Substitutions in a minibinder against aspartate 1-decarboxylase

The target is aspartate 1-decarboxylase.

Target sequence: MIREVLKSKIHRATITDANVNYEGSVTIDEKLMDEANIVEWEKVLIANLANGSRVESYAIPGPWGSGVVCANGGAAIQNHVGDTVLIMSFCTLSEHERKRHRPKIVKVDRQNRPIP

Starting binder sequence: VSRRSRRLRGMSRAERAAFFRRQIASYRERIAAYLELARETKSEEVYASDMRMAARYREHLPGVIRELAEYE

Predicted starting complex, target first:
């Protein structure tokens, strides 16, 4: 039996930029991606706490330590500068792997810096 | 950027240098791309966003160059 489960979540990140005319993606501070165990091209779900939207996209690394969270293309339609979002990724696990699995959850401050 | 970053774990000195060289090249390419998009748009909002993104990469590029210097 195989299950899709939460692998990573960046909790309450702030959208810093939105660029509707760029190819669809979400650019995320590479330091934040590393903390959350998210890699380039990884599929992510963006849940917007300002308007309730959910958008699937993929992660692109932004400048290390910049705090950038930039919605590009289709992601920018529902995700505006200043919005608070959850950025999540999922993995597919066997029942054996699921029993030892712990999702990586990263909480951030207003500048998208990881906090305890 | 920490020398003990998870991304660098297991890399040789030469491999770490190559990683930072690729990162520098990537930042320069992204700066150029955002500046080109800014020149193409008629939207004030999109223009400002493109210019901010170019500025973010430009601002942080010197730090990546300093990181490379530690492994050359």
């Amino acid at each position: 039996m195989i299950r899709e489960v939460l692998k990573s979540k960046i909790h309450r990140a702030t959208i810093t930029d939105a660029n509707v005319n760029y190819e669809g993606s979400v650019t995320i501070d590479e330091k934040l991606m590393d903390e959350a165990n998210i890699v380039e091209w990884e599929k992510v779900l963006i849940a917007n706490l300002a308007n309730g939207s959910r958008v699937e996209s993929y992660a692109i690394p932004g400048p290390w330590g910049s705090g950038v969270v930039c919605a590009n293309g289709g992601a920018a339609i529902q995700n505006h500068v200043g919005d608070t979002v959850l950025i999540m990724s999922f993995c597919t696990l066997s029942e054996h792997e699921r029993k030892r699995h712990r999702p990586k959850i990263v909480k951030v401050d207003r500048q998208n810096r990881p906090i305890p | 950027v920490s020398r003990r970053s998870r991304r660098l774990r297991g890399m040789s000195r030469a491999e770490r240098a190559a990683f930072f060289r690729r990162q520098i090249a990537s930042y320069r390419e992204r700066i150029a791309a955002y500046l080109e998009l800014a020149r193409e748009t008629k939207s004030e909002e999109v223009y400002a966003s493109d210019m901010r993104m170019a500025a973010r990469y430009r601002e942080h590029l010197p730090g990546v160059i300093r990181e490379l210097a530690e492994y050359e």

All structures and effects on binding are computed rather than measured, and may be mistaken.

The first mutant carries Y57->S in helix 2 of the starting binder, where the tyrosine hydrogen-bonds to the backbone of target P61 and lies against target G62 and P63. Predicted binding deteriorates relative to the parent, meaning the best design so far. The mutant cannot be placed reliably on the target, but serine is probably too short to replace either the ring or its distant hydroxyl.

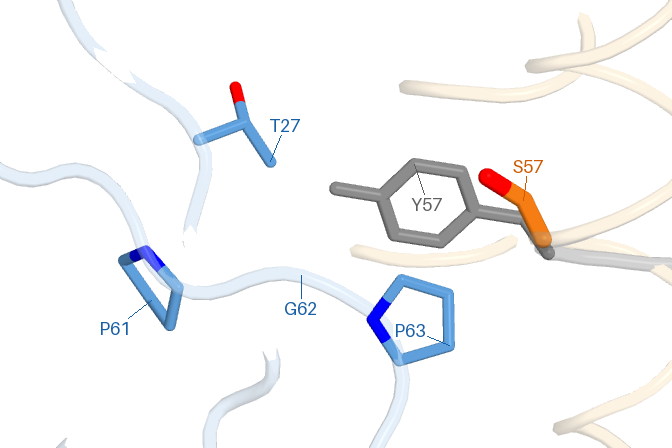
Y57->S laid onto the parent's pose, with the old side chain in gray, the new one in orange and target T27, P61, G62 and P63 in blue. The close-ups each come from a single predicted structure, whose polar contacts are dashed; the text goes by what most predictions agree on, which may be fewer bonds.

D50->H replaces a helix 2 aspartate that only grazes target N19. With this substitution, the binder is expected to bind about as tightly. The histidine rests against N19, apparently adding too little to matter, and the parent is retained.

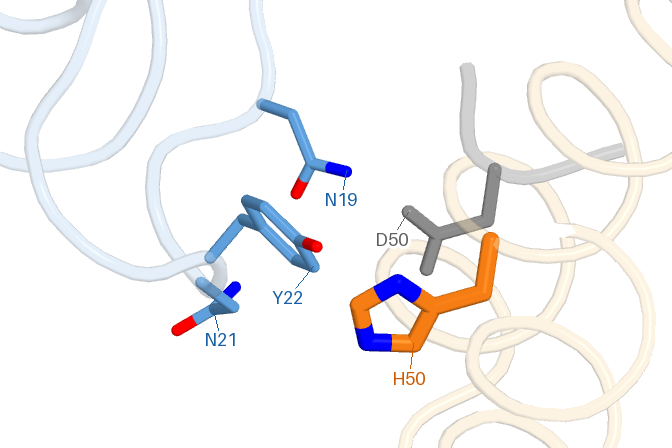
D50->H beside target N19, N21 and Y22.

S49->N alters the adjacent serine, which lightly brushes target D17, A18 and N19. It is likely a wash. Binder residues 49 and 50 gain backbone hydrogen bonds to target Y22, while binder R6 approaches the like-charged target K104, so gains and costs may cancel.

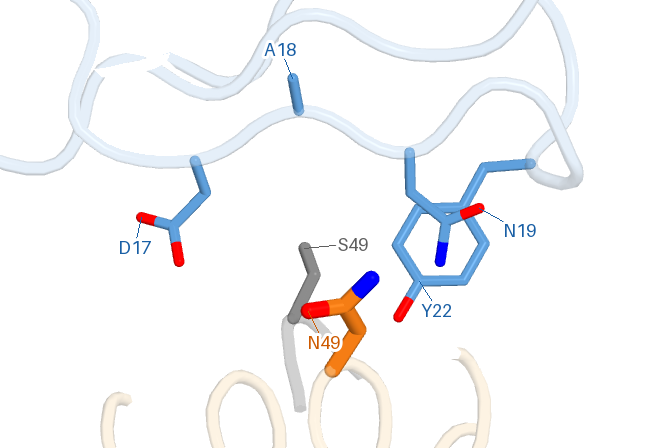
S49->N with target D17, A18, N19 and Y22.

R56->V replaces a helix 2 arginine that forms a salt bridge with target D17 and touches target V68. Modelled binding improves, and this mutant becomes the parent. The valine sits against target P63, and binder R3 gains a backbone hydrogen bond to target D34. A compact nonpolar group on the proline ring may be worth more than a flexible charge pair, particularly as binder R52 can also pair with D17.

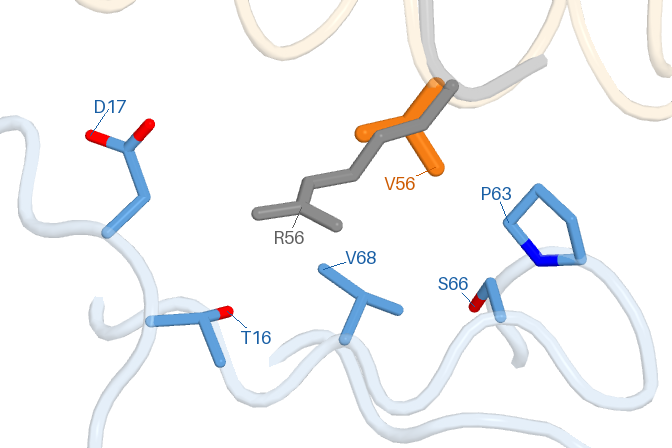
R56->V among target D17, P63, S66 and V68.

S49->I is made in this new parent, where the serine hydrogen-bonds to target D17. The binder is expected to bind less tightly. The isoleucine only skims target D17, A18, N19 and Y22, although binder D50 now packs against and hydrogen-bonds to Y22. A branched hydrocarbon with no hydrogen-bonding group probably suits this polar patch less well than serine or asparagine.

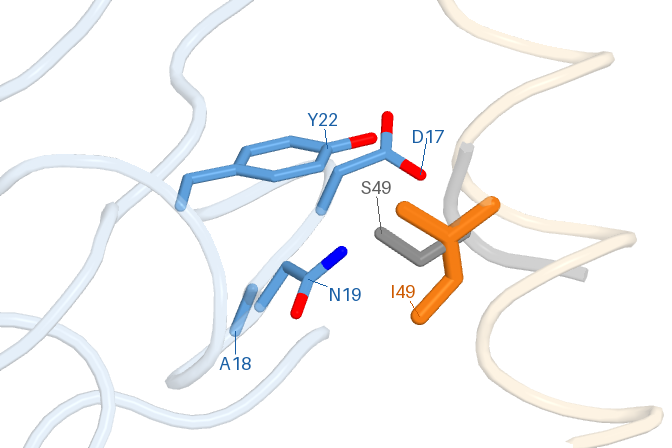
S49->I near target D17, A18, N19 and Y22.

S26->R changes a helix 1 serine that has no lasting contact with the target. It is likely a large improvement, and is carried forward. The arginine forms a salt bridge with target E40 and lies along target P61. Binder R7 also packs and pairs with target E30, while the R3 hydrogen bond disappears. Arginine appears to supply both the length to span the gap and the charge to complement an acidic surface.

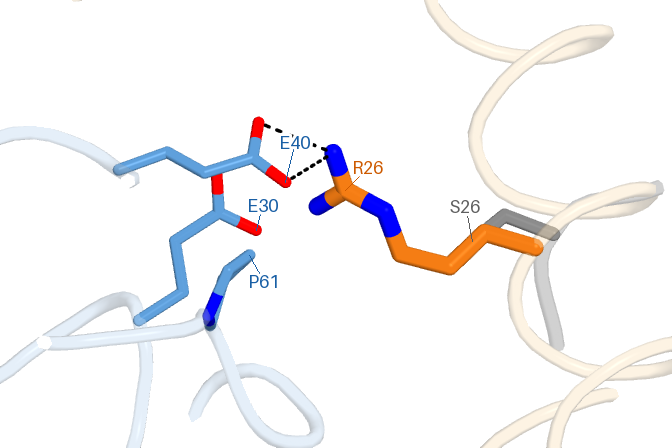
S26->R with target E30, E40 and P61.

R26->W exchanges that arginine, with its contacts to target E40 and P61, for a large aromatic residue. Predicted binding deteriorates sharply. The tryptophan finds no stable partner and the binder shifts, so that its Y34 leaves target Y22 and its R30 hydrogen-bonds to Y22 instead of the target P61 backbone. Bulk alone seems unable to replace a flexible, positive side chain.

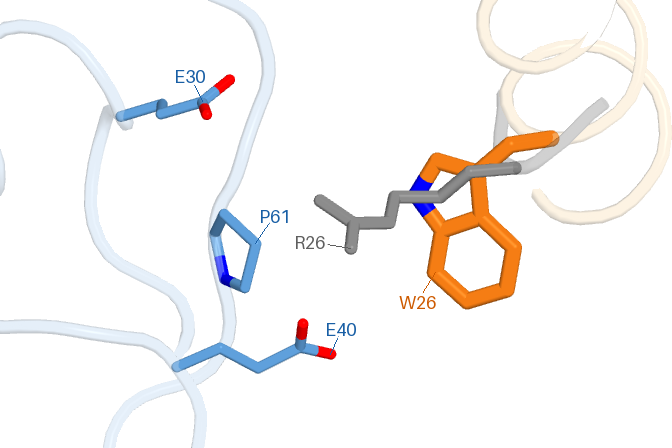
R26->W beside target E30, E40 and P61.

R4->D reverses a charge in the binder's N-terminal loop, at a residue with no persistent target contact. The mutant is expected to bind about as tightly as the parent and is set aside. The aspartate is equally unengaged, which probably explains why its charge matters little.

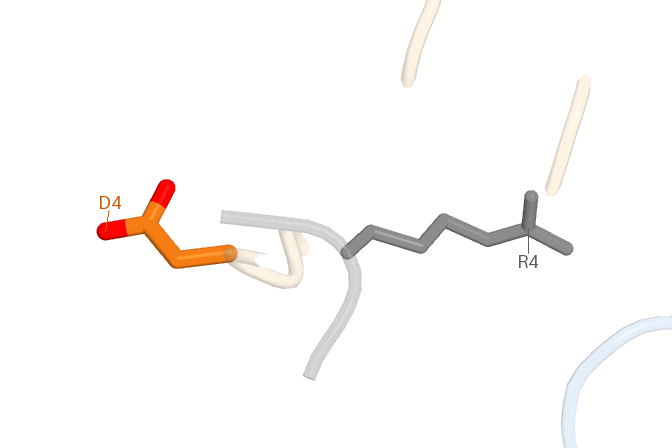
R4->D with the parent laid onto the new pose and no target residue near enough to draw.

L37->Q replaces a helix 1 leucine that leans on target Y22. It is likely an improvement, and joins V56 and R26 in the parent. The glutamine hydrogen-bonds to target N19 and packs against target N21. Its amide can both donate and accept hydrogen bonds, which plausibly suits this asparagine-bearing loop better than a purely nonpolar side chain.

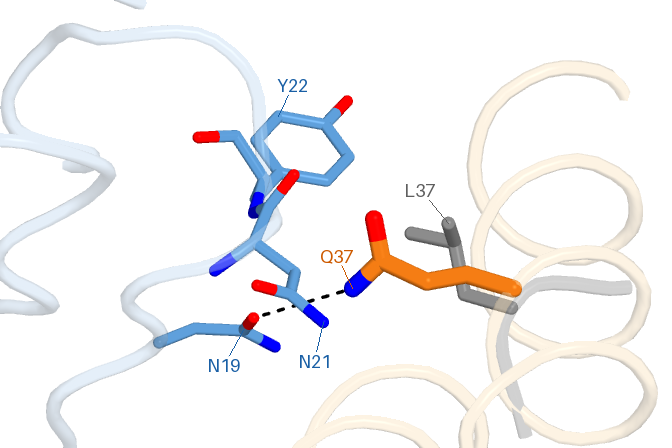
L37->Q with target N19, N21 and Y22.

V1->I enlarges the binder's first residue, which touches target W64. Computed binding remains comparable, and the parent stands. The isoleucine keeps no regular contact with the target, suggesting that packing by the chain's tip contributes little.

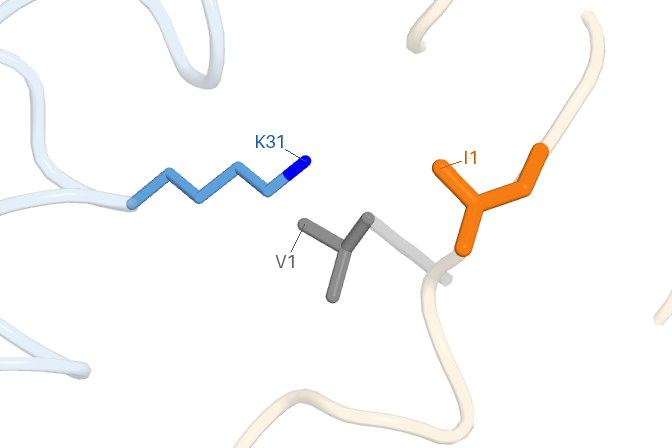
V1->I near target K31, with the parent laid onto the new pose.

S5->H alters another binder loop residue that lies against target W64. With histidine, the binder is expected to bind about as tightly, so serine is kept. The new ring also rests on W64, and the larger side chain seems to be accommodated without benefit.

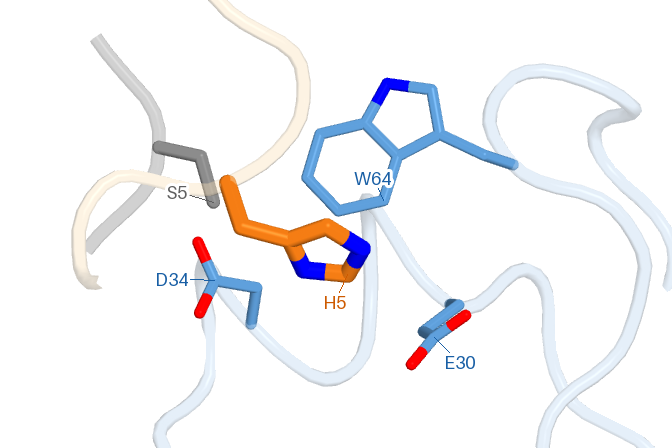
S5->H with target E30, D34 and W64.

R30->G removes a helix 1 side chain that hydrogen-bonds to the backbone of target P61. It is likely a setback. Glycine does not engage the target, and binder S49 loses its hydrogen bond to the target A18 backbone, although binder Q23 gains one to target E30. The missing arginine contact and glycine's tendency to loosen helices may both contribute.

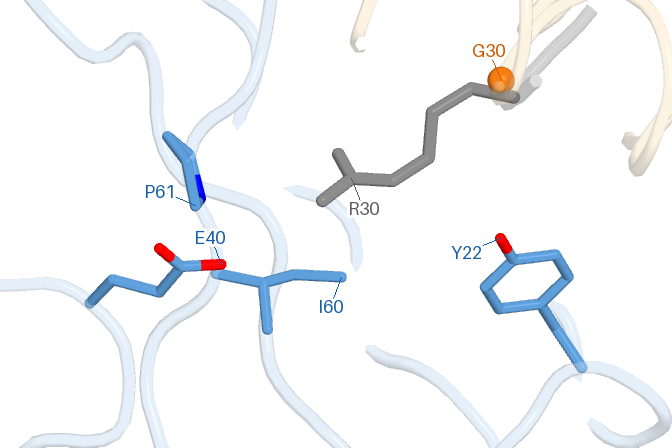
R30->G beside target Y22, E40, I60 and P61.

Y27->F removes the hydroxyl from a helix 1 tyrosine that packs against target P63 and hydrogen-bonds to the target W64 backbone. Predicted binding remains comparable, and the parent is unchanged. Phenylalanine preserves the P63 contact. Binder R7 and Q23 gain contacts with target W64 and E30, respectively, while binder R26 leaves target P61. The hydroxyl therefore appears dispensable when the ring remains.

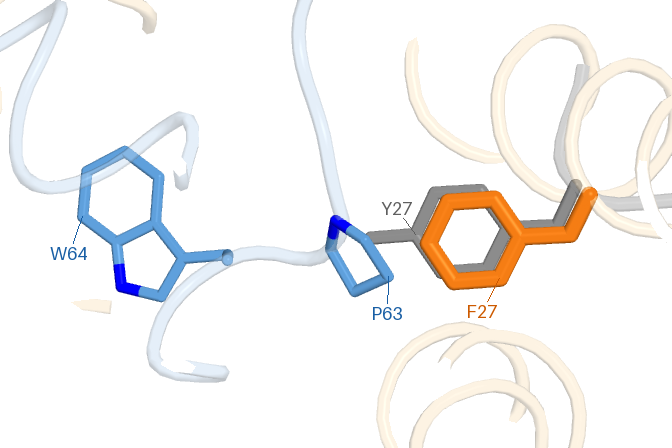
Y27->F with target P63 and W64.

H60->V replaces a helix 2 histidine that sits against target P63 and S66. The binder is expected to bind far less tightly. Valine touches the same residues, but binder R26 abandons target E40 and P61 for E30, and binder Q37 loses its hydrogen bond to target N19. The local contacts do not explain the loss; the histidine's shape may help seat the binder for these more distant interactions.

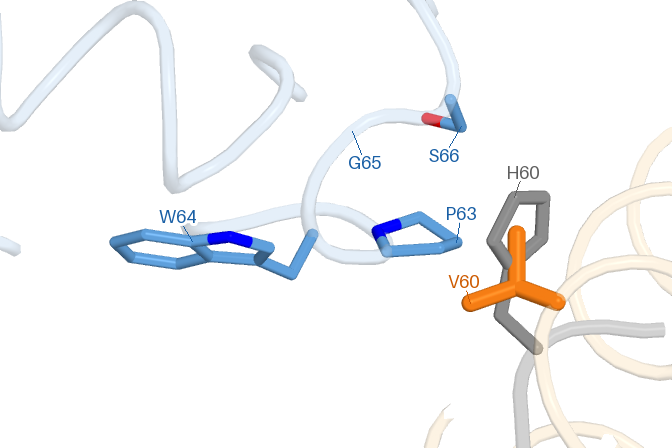
H60->V beside target P63, W64, G65 and S66.

M53->F changes a helix 2 methionine nestled among target D17, V68 and C70. It is likely a major setback. Phenylalanine keeps these neighbours and adds target Y22, yet binder Y27 leaves target P63 and binder R26 again turns from target E40 to E30. The rigid ring probably fits poorly where methionine can bend, disturbing the interface despite its extra contact.

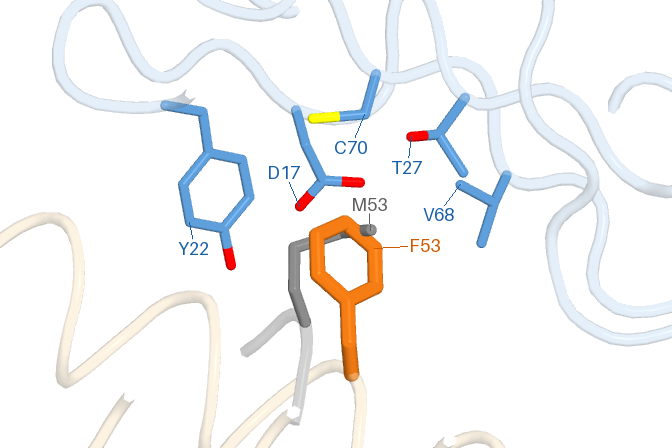
M53->F among target D17, Y22, T27, V68 and C70.

Y27->S puts a small polar residue in place of the tyrosine that contacts target P63 and the W64 backbone. Modelled binding deteriorates. Serine makes no sustained contact and the binder moves, bringing its F19 and F20 onto target W64 but breaking the bonds from R26 to target E40 and from Q37 to target N19. Together with the phenylalanine mutant, this points to the ring as the useful part of Y27.

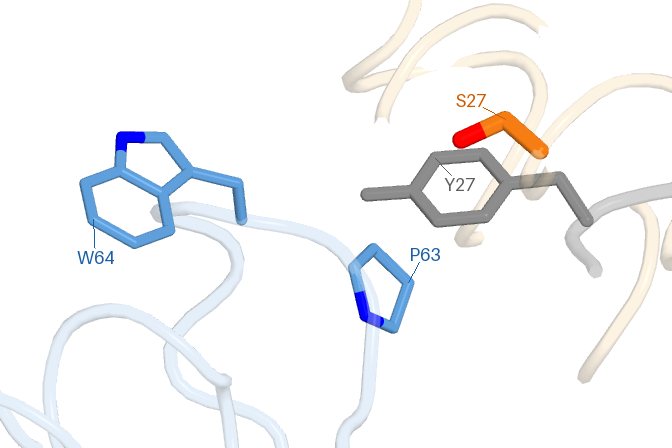
Y27->S with target P63 and W64.

Y34->V replaces a helix 1 tyrosine that rests against target Y22. With valine, the binder is expected to bind much less tightly. The shorter side chain scarcely reaches Y22, which binder D50 now engages, and binder Q37 and S49 lose hydrogen bonds to target N19 and A18, respectively. Contact between the aromatic rings may support the surrounding polar network.

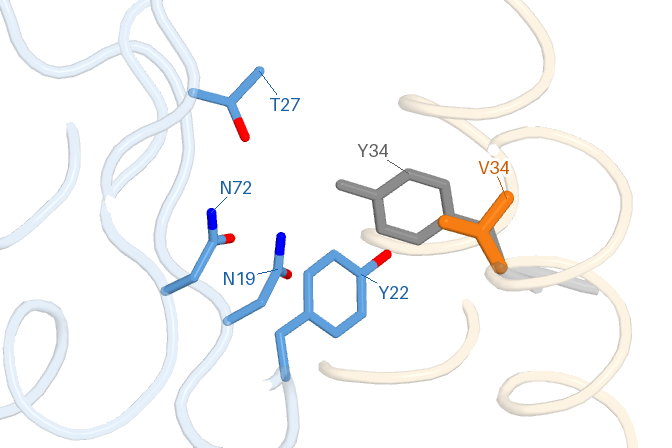
Y34->V near target N19, Y22, T27 and N72.

D50->Y alters the helix 2 aspartate, which in the current parent hydrogen-bonds to target N19. It is likely a setback. The tyrosine lies against target N19 and Y22, while binder Q37 loses its hold on target N19 and N21. The large ring may crowd out the glutamine; the histidine tolerated earlier is smaller and was tested before Q37 was present.

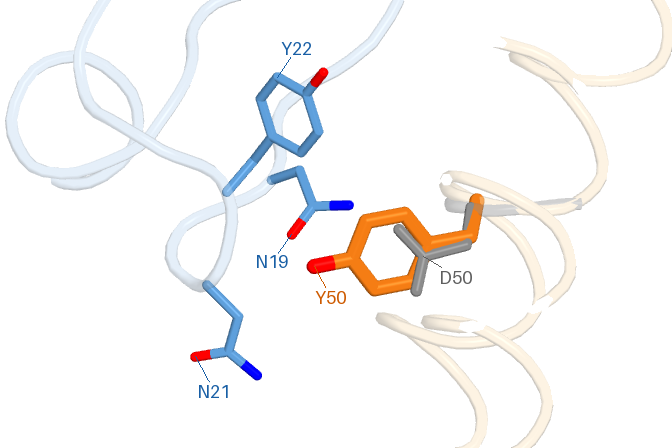
D50->Y beside target N19, N21 and Y22.

R26->W is tested again, now in the parent containing Q37, where the arginine still pairs with target E40 and touches target P61. Predicted binding deteriorates, though by a smaller margin than before. The tryptophan only brushes target I60 and P61, and binder R30 again trades the target P61 backbone for Y22. Loss of the salt bridge is a plausible cause in both backgrounds.

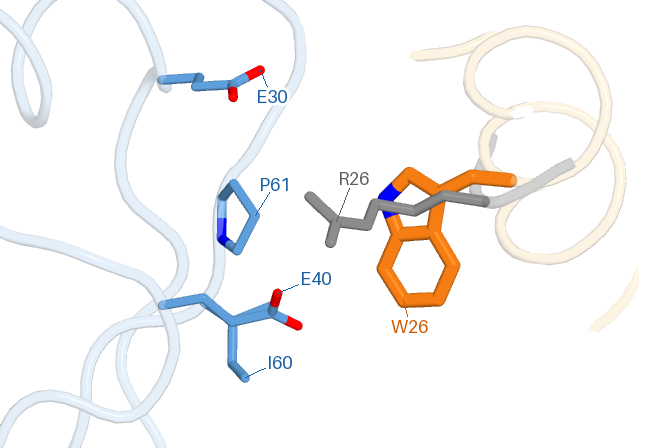
R26->W with target E30, E40, I60 and P61.

The best design overall carries S26->R + L37->Q + R56->V. It is predicted to bind far better than the starting binder, and its interface is modelled with confidence.

Final binder sequence: VSRRSRRLRGMSRAERAAFFRRQIARYRERIAAYLEQARETKSEEVYASDMRMAAVYREHLPGVIRELAEYE

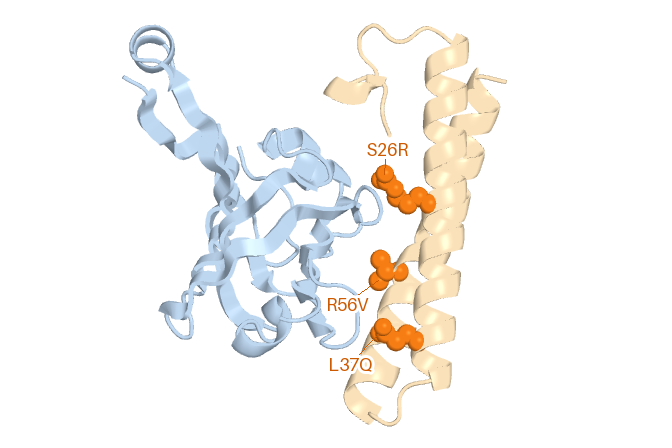
The whole final complex, with the target in pale blue, the binder in pale orange and the side chains that differ from the start as orange spheres.

The predictions favor a binder that packs closely around the target's P61 to S66 segment, using an aromatic ring at binder position 27, a compact valine at 56, tyrosine at 57 and histidine at 60. Alongside these, they favor arginine at 26 to reach target E40, arginine at 30 to bond with the target P61 backbone, and a flexible methionine at 53 against target D17, V68 and C70. Around target N19 to Y22, the preferred arrangement is tyrosine at binder position 34, glutamine at 37 and modestly sized polar residues at 49 and 50.

The changes to avoid, according to the predictions, are small residues in place of the rings at binder positions 27, 34, 57 and 60, large aromatics at 26, 50 and 53, glycine at 30 and a branched nonpolar residue at 49. Binder loop positions 1, 4 and 5 appear indifferent to the substitutions tested. An added local contact seems worth little when it comes at the expense of the salt bridge to target E40 or the hydrogen bonding to target N19.